# Designing a minibinder against the coat protein of phage ESE017

The target is the coat protein of the ssRNA phage ESE017.

Target sequence: MAIANSSIAIDSTASVTGGTARTVKELVRNNSELNAYIDEGLSFQARKEVAFSVKVPKVSVSAPGGFTQARSTVILKSPKTLANGNRTVNTVSIQLSVDPETTAAEVTTMLNAAAQLLFDSDYSDFWKAQALA

Starting binder sequence: DDDDGAAGSSADELYRMTLMFFLSYRVRQAKEQGTAEQTREYVLSKMEEENKPMFLAMFDEIINQ

The two are predicted to dock like this:
């Protein structure tokens, strides 16, 4: 299992890892879910949390190929305290759902396209200002 | 540097974490396929200036592994 004690970069400053490497610490897991937090020494109310979940294909008469999709989901949650003292949570949700017949090359193509939706300045207004133009 | 209450900083940080997650995957795939330099040039041609130093640092680290 590579998720527990893995490392993810935190902070906005440019660096080799995009910030300070922080350990992903497991909180709880079962066969299909792993909930973790990013170890920055923050309180429970302030720490970022990462939830991983998977769904293996199952036989399904309604599915086009006879099996439900394979699914991988990761949710990143970052608490934020507002100017009025109230708290909210900023969230990024990433989900990959593919038919069991999908090849590794096809998954790579999809993930490369997803990366471009993030790094390409054509989508900056979408991410920063919620603008479709 | 971390501020658990800073407005806008938390959302920008999540954006950068997500960017790095996906972009490192693309660079590793390009290295494995022998297309790393083409990928580097393409990404730089599309990327905002503020993100380029972070990308280049990550690119160099991955390529030199």
């Amino acid at each position: 299992m590579a998720i527990a004690n893995s490392s993810i970069a935190i902070d906005s400053t440019a660096s080799v890892t995009g910030g300070t490497a922080r350990t992903v610490k497991e909180l709880v897991r079962n066969n299909s879910e792993l909930n973790a937090y990013i170890d920055e020494g923050l309180s429970f109310q302030a720490r970022k949390e990462v939830a991983f979940s998977v769904k293996v294909p199952k036989v399904s008469v309604s599915a086009p190929g006879g099996f439900t999709q394979a699914r991988s989901t990761v949710i990143l949650k970052s608490p934020k305290t507002l100017a009025n003292g109230n708290r909210t949570v900023n969230t990024v949700s990433i989900q990959l759902s593919v038919d069991p017949e999908t090849t590794a090359a096809e998954v790579t193509t999809m993930l490369n396209a997803a990366a471009q939706l993030l790094f390409d300045s054509d989508y900056s207004d979408f991410w920063k200002a919620q603008a479709l133009a | 540097d971390d501020d658990d209450g800073a407005a806008g900083s938390s959302a920008d940080e999540l954006y950068r974490m997500t960017l790095m997650f996906f972009l490192s995957y693309r660079v590793r795939q390009a290295k494995e396929q022998g297309t790393a330099e083409q990928t580097r040039e393409y990404v730089l041609s599309k990327m905002e200036e503020e993100n380029k130093p972070m990308f280049l640092a990550m690119f160099d680290e991955i390529i030199n592994q």

All structures and binding outcomes described here are computed predictions rather than measurements.

## 1. T18I/M20Q

The binder's first helix receives two mutations, T18I/M20Q. The predicted outcome for binding is essentially no change. Ile18 rests against target Val92 and Leu118, just as threonine does. Gln20, unlike methionine, reaches target Ala9 and Gly18 and hydrogen-bonds to the glycine's backbone, but binder Ser10 loses its hydrogen bond to target Ser78. Gains and losses may cancel, and the starting design remains the current lead.

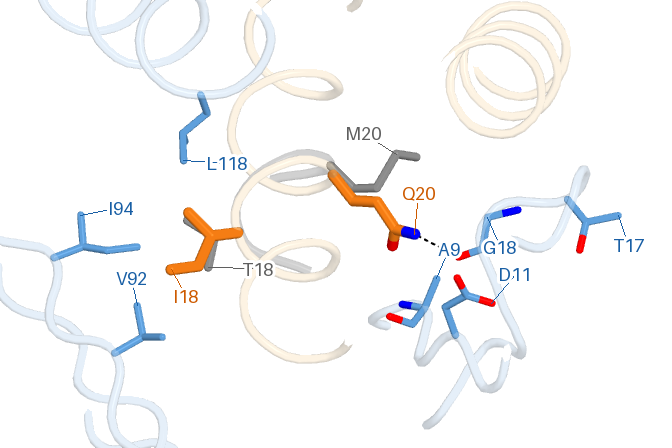
T18I/M20Q near target Ala9, Gly18, Val92 and Leu118, with old side chains in gray, new ones in orange and target residues in blue. These views use one predicted model apiece and draw its polar contacts as dashes; only those that persist from model to model count as bonds in the text.

## 2. R16L/M17I

In a word, the prediction for R16L/M17I is better. On the binder's first helix, Arg16 only grazes target Asp11 and Ser12, and leucine only grazes Ser12. Ile17 keeps methionine's partners, target Ile8, Ile10, Lys48 and Leu76, while binder Ala57 gains contact with target Thr17. A stiffer, branched side chain may suit this largely hydrophobic patch, although neither mutation is tested alone. Both pass into the current lead.

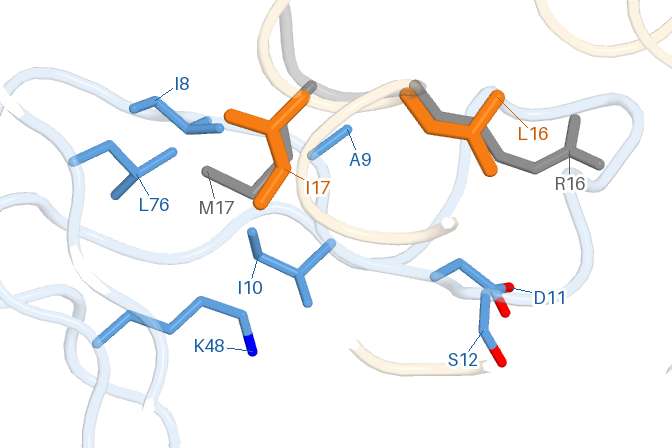
R16L/M17I beside target Ile8, Ile10, Asp11, Ser12, Lys48 and Leu76.

## 3. L14F

When it comes to L14F, predicted binding gets far worse. Leu14, on the binder's first helix, nestles against target Leu76, Ser78, Asn90, Thr91 and Val92. With phenylalanine there, the binder cannot be placed reliably. These strand residues probably leave too little room for a rigid ring, and leucine stays.

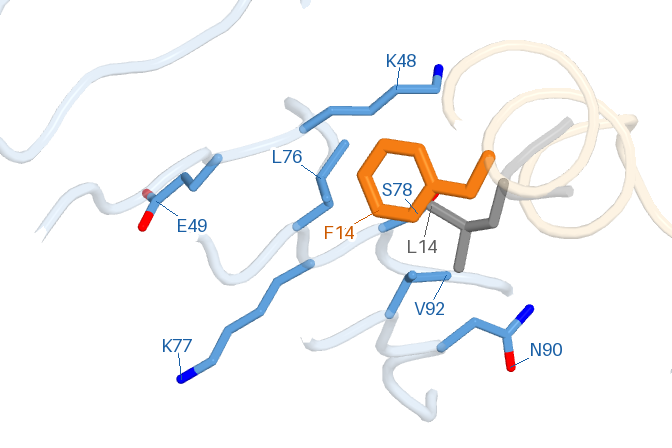
L14F among target Leu76, Ser78, Asn90 and Val92.

## 4. D3W/M58L

With D3W/M58L applied, predicted binding is enhanced. Position 3 lies in the binder's N-terminal loop and position 58 in its third helix, and neither holds a steady target contact before or after. Binder Met20 does settle against target Ala9 and Gly18, but the mutated residues' own contacts do not explain the gain. This variant becomes the current lead.

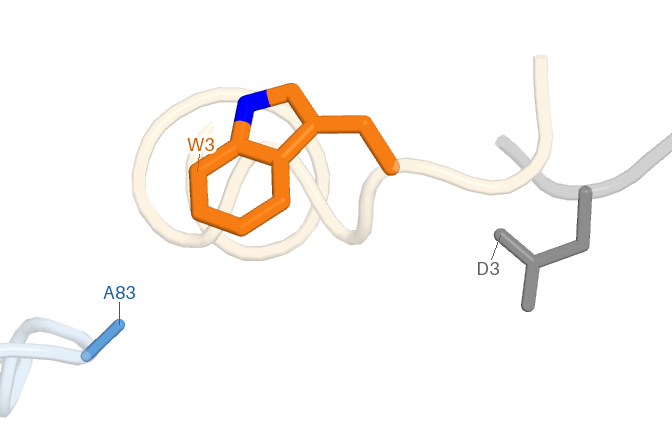
D3W near target Ala83, with the previous binder superimposed on the new pose.

## 5. Y42V/A57M

The next change is Y42V/A57M, and the predicted outcome is a steep decline. In the current lead, Tyr42 of the second helix lies against target Gln116 and hydrogen-bonds to it, while Ala57 of the third helix touches target Thr17. The variant yields no trustworthy complex. Valine cannot make that bond and methionine may crowd the target loop, so either could be responsible. Both are discarded.

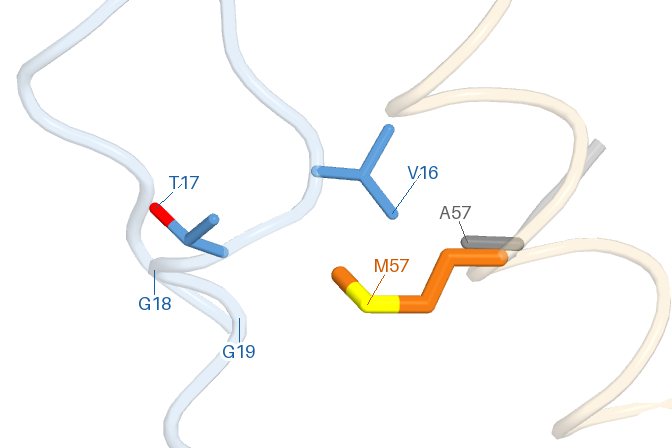
A57M beside target Val16, Thr17, Gly18 and Gly19.

## 6. L19P/L23F

Summed up briefly, L19P/L23F is predicted to be much worse. On the binder's first helix, Leu19 covers target Leu118 and Phe119, and Leu23 also meets Phe119. The variant's binding position is uncertain. Proline lacks a backbone amide hydrogen and probably disrupts the helix, though the bulkier Phe23 may contribute. Both leucines stay.

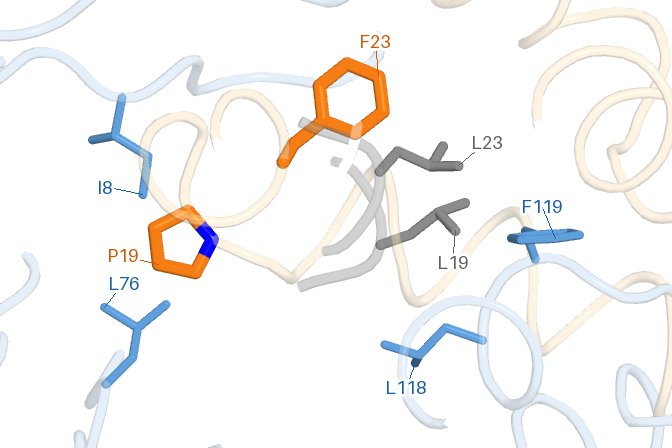
L19P/L23F near target Leu118 and Phe119, with the variant superimposed on the earlier design's pose.

## 7. D1N/R26Y

As for D1N/R26Y, predicted binding gets better. Arg26, on the binder's first helix, lies across target Asn112, Ala115 and Phe119 and hydrogen-bonds to the Asn112 backbone. Tyrosine gives up that bond but keeps those neighbors and adds Gln116, suggesting that a flat ring suits this face of the target helix.

At the binder's N-terminus, Asn1 brushes target residues 128 to 130, where aspartate has no steady contact. Binder Trp3 also gains contact with target Lys128, and binder Tyr42 with target Phe119. The credit cannot be divided, and both mutations join the current lead.

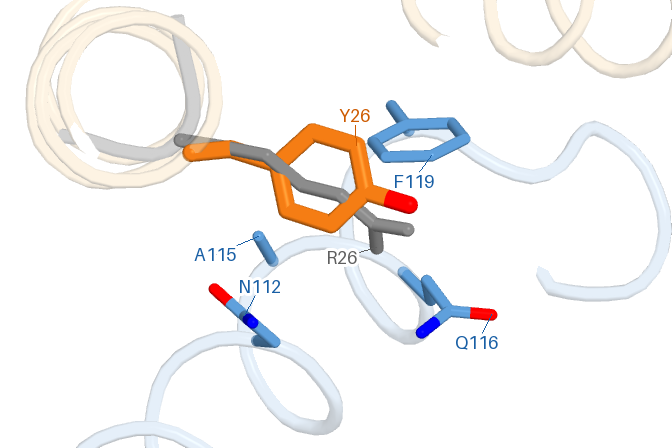
R26Y against target Asn112, Ala115, Gln116 and Phe119.

## 8. Y26W/E50V

With Y26W/E50V in place, predicted binding is greatly reduced. Trp26 touches the same target residues as tyrosine. Val50, on the binder's third helix, loses glutamate's salt bridge to target Lys128 and finds no steady replacement. Binder Pro53 gains target Val16, while binder Leu16 loses target Thr13. The missing charge pair is a plausible cause, although the larger ring may also fit poorly. The current lead stands.

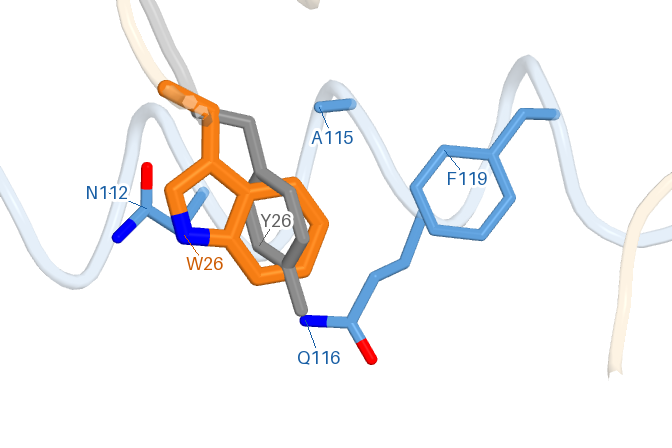
Y26W against target Asn112, Ala115, Gln116 and Phe119.

## 9. I17L/Y42R

The binder is altered by I17L/Y42R, and the predicted outcome is a decline. Leu17 retains isoleucine's partners. Arg42 still hydrogen-bonds to target Gln116 but lacks tyrosine's packing against Gln116 and Phe119. A new salt bridge from binder Lys46 to target Asp120 does not rescue the variant. The ring at position 42 may matter beyond its hydrogen bond, though a subtler misfit at 17 remains possible. Neither mutation is kept.

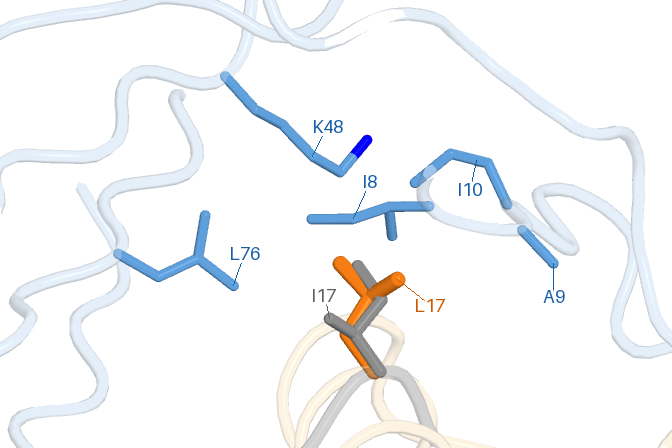
I17L among target Ile8, Ile10, Lys48 and Leu76.

## 10. L19V

The one-word prediction for L19V is worse. The shorter Val19 still touches target Leu118 but no longer reaches Phe119, and binder Tyr15 loses its packing on Leu118. Leucine's length appears necessary to span this hydrophobic patch, and valine is also less favorable in a helix. Leu19 is retained.

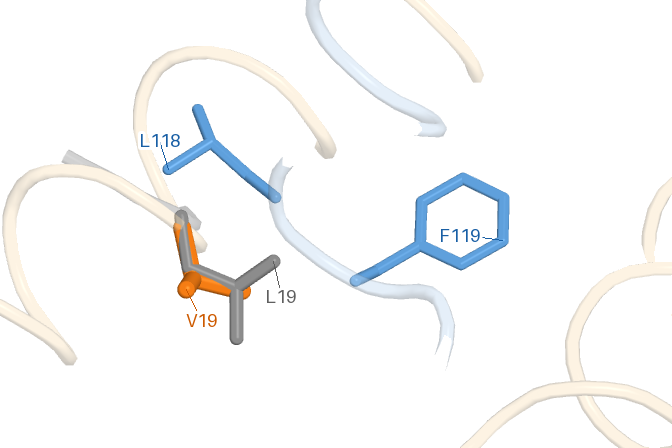
L19V beside target Leu118 and Phe119.

## 11. S10W/E13Y

In the case of S10W/E13Y, predicted binding gets much worse. Early in the current lead's first helix, Ser10 hydrogen-bonds to target Ser78 and Asn90, and Glu13 forms a salt bridge with target Lys48. No dependable pose emerges for the variant. Large aromatic residues probably disturb this polar edge through crowding, loss of charge pairing or both. The pair is dropped.

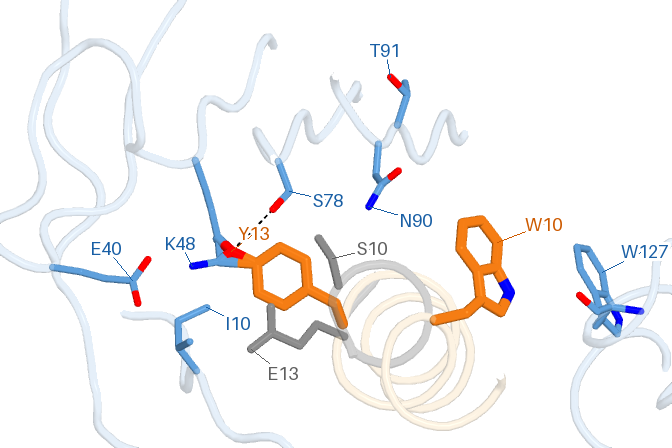
S10W/E13Y near target Glu40, Lys48, Ser78 and Asn90.

## 12. V43G/E48R

With V43G/E48R applied, predicted binding is sharply reduced. Val43, on the binder's second helix, touches target Phe119. Glu48, in the following loop, lies against target Ser121 and Ser124 and hydrogen-bonds to the latter. The variant cannot be positioned with confidence. Glycine removes a hydrophobic side chain and may loosen the helix, while arginine may be repelled by nearby target Lys128. The current lead is unchanged.

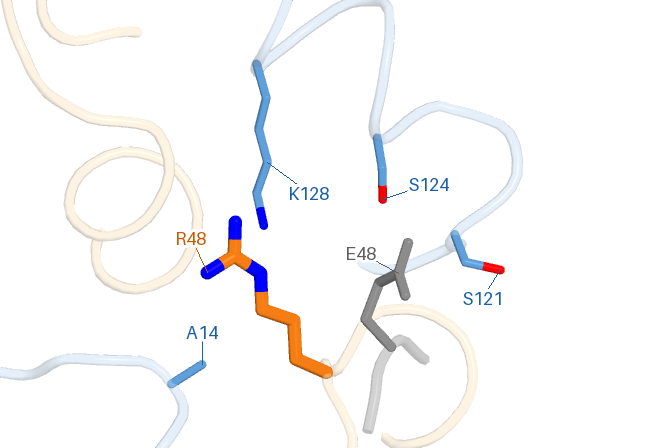
E48R near target Ser121, Ser124 and Lys128, with the variant superimposed on the earlier design's pose.

## 13. F22L/Y25H

The first helix is changed by F22L/Y25H. The predicted outcome is a large decline. Leu22 keeps phenylalanine's partners, target Ile94, Ala114, Ala115 and Leu118, but may fill the space less completely. His25 still touches target Leu111 but loses tyrosine's hydrogen bond and packing with Thr108. Either could account for the loss, which new contacts from binder Thr18 and Phe21 do not offset. Phe22 and Tyr25 stay.

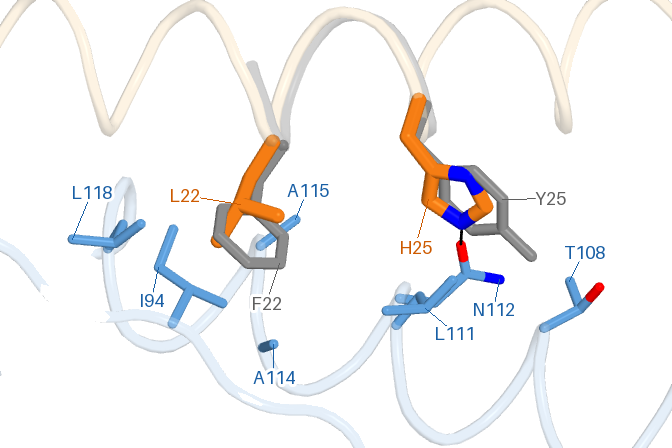
F22L/Y25H against target Ile94, Thr108, Leu111, Ala114, Ala115 and Leu118.

## 14. L19N/A57G

Put briefly, the prediction for L19N/A57G is far worse, and the modelled complex is unreliable. Asparagine puts a polar amide where binder Leu19 covers target Leu118 and Phe119, and glycine removes the methyl group of binder Ala57, which sits against target Thr17. Losing the leucine is a likely contributor, given the result with valine, but glycine may also destabilize the third helix. Neither is carried forward.

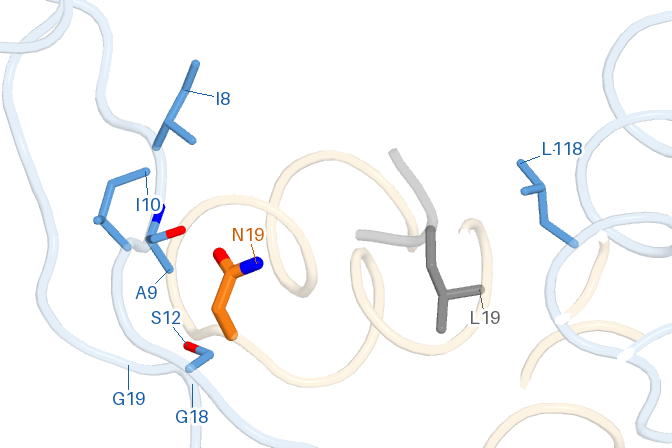
L19N near target Ile8, Ile10 and Leu118, with the variant superimposed on the earlier design's pose.

## 15. L14W/K46S

When it comes to L14W/K46S, predicted binding gets far worse, with no credible placement on the target. Tryptophan at binder position 14 probably overfills the site around target Leu76 and Val92, as phenylalanine seems to. Lys46, on the binder's second helix, rests on target Phe119 and Asp120 and hydrogen-bonds through its backbone to Ser121. Serine could keep the backbone bonds but offers little packing surface. The variant is set aside.

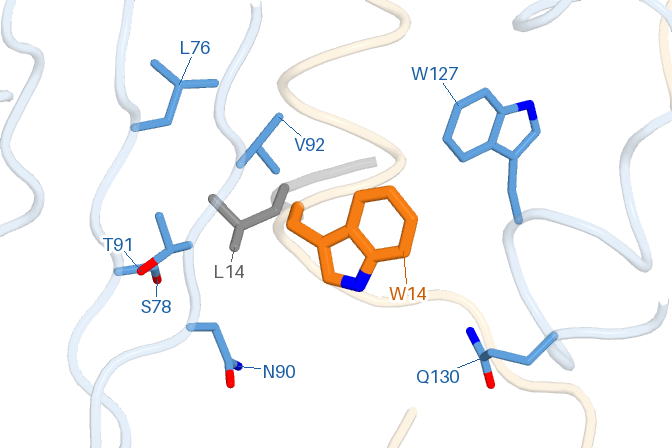
L14W among target Leu76, Ser78, Asn90, Thr91 and Val92.

## 16. L14V/Y25K

With L14V/Y25K applied, predicted binding is greatly reduced. Binder Val14 keeps target Leu76, Asn90 and Val92 but loses Ser78 and Thr91, and binder Ser10 loses its hydrogen bond to Asn90. Binder Lys25 gives up target Thr108 and only skims Leu111. The effects cannot be separated, but position 14 seems to need leucine's particular size, and neither replacement for Tyr25 holds Thr108. The current lead stands.

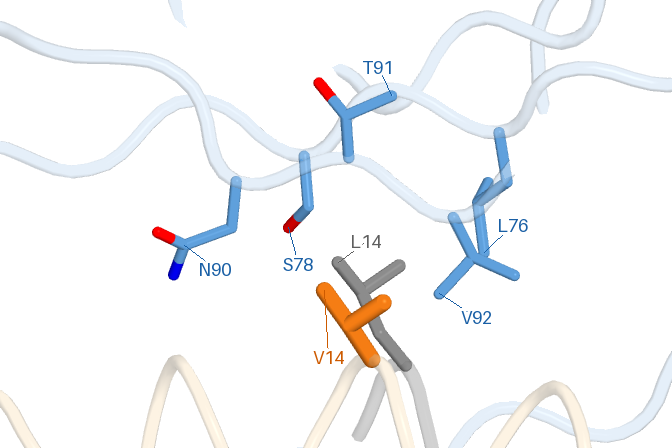
L14V among target Leu76, Ser78, Asn90, Thr91 and Val92.

## 17. F21A

The binder takes the mutation F21A, and the predicted outcome is an improvement. Phe21, on the first helix, only grazes target Ile94, and alanine makes no steady contact. Binder Tyr15 gains contact with target Lys128. Exchanging an underused ring for helix-favoring alanine may let the helix seat better, though the contacts alone do not establish this. The variant becomes the current lead.

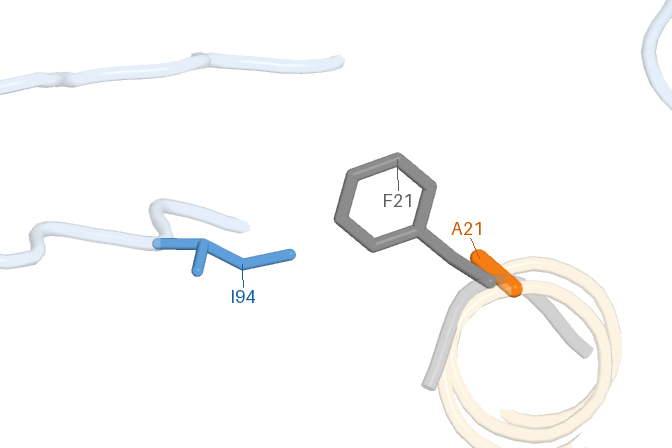
F21A near target Ile94.

## The resulting design

The best design overall carries D1N/D3W/R16L/M17I/F21A/R26Y/M58L. It is predicted to bind far better than the starting binder, and its interface is modelled with confidence.

Final binder sequence: NDWDGAAGSSADELYLITLMAFLSYYVRQAKEQGTAEQTREYVLSKMEEENKPMFLALFDEIINQ

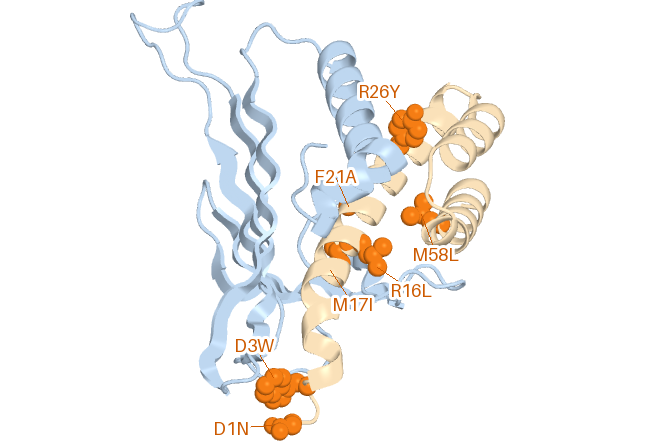
The final complex, with the target in pale blue, the binder in pale orange and side chains that differ from the start as orange spheres.

## What this target wants from a binder

The predictions favor a binder helix with closely fitted hydrophobic side chains. Leu14 and Ile17 meet the target's strands, Phe22 sits between target Ile94 and the helix bearing Leu118, and Leu19 spans target Leu118 and Phe119. Binder Leu23, Tyr26, Tyr42, Val43 and Lys46 also gather around Phe119. The evidence is most direct for leucine at 14 and 19 and for alanine over phenylalanine at 21, since these positions are tested singly.

Around this core, the predictions favor tyrosines that both pack and hydrogen-bond: binder Tyr15 with target Leu118, Tyr25 with Thr108 and Tyr42 with Gln116. They also favor keeping a small polar residue at binder position 10 and glutamates at 13, 48 and 50, facing target Lys48, Ser124 and Lys128 respectively, although this rests on paired mutations.

The changes to avoid are aromatic bulk at position 14, shorter or polar residues at 19, and probably proline or glycine within the helices and the loss of those edge glutamates. Added bulk does not by itself improve predicted binding; what appears to count is how well each side chain fits its site.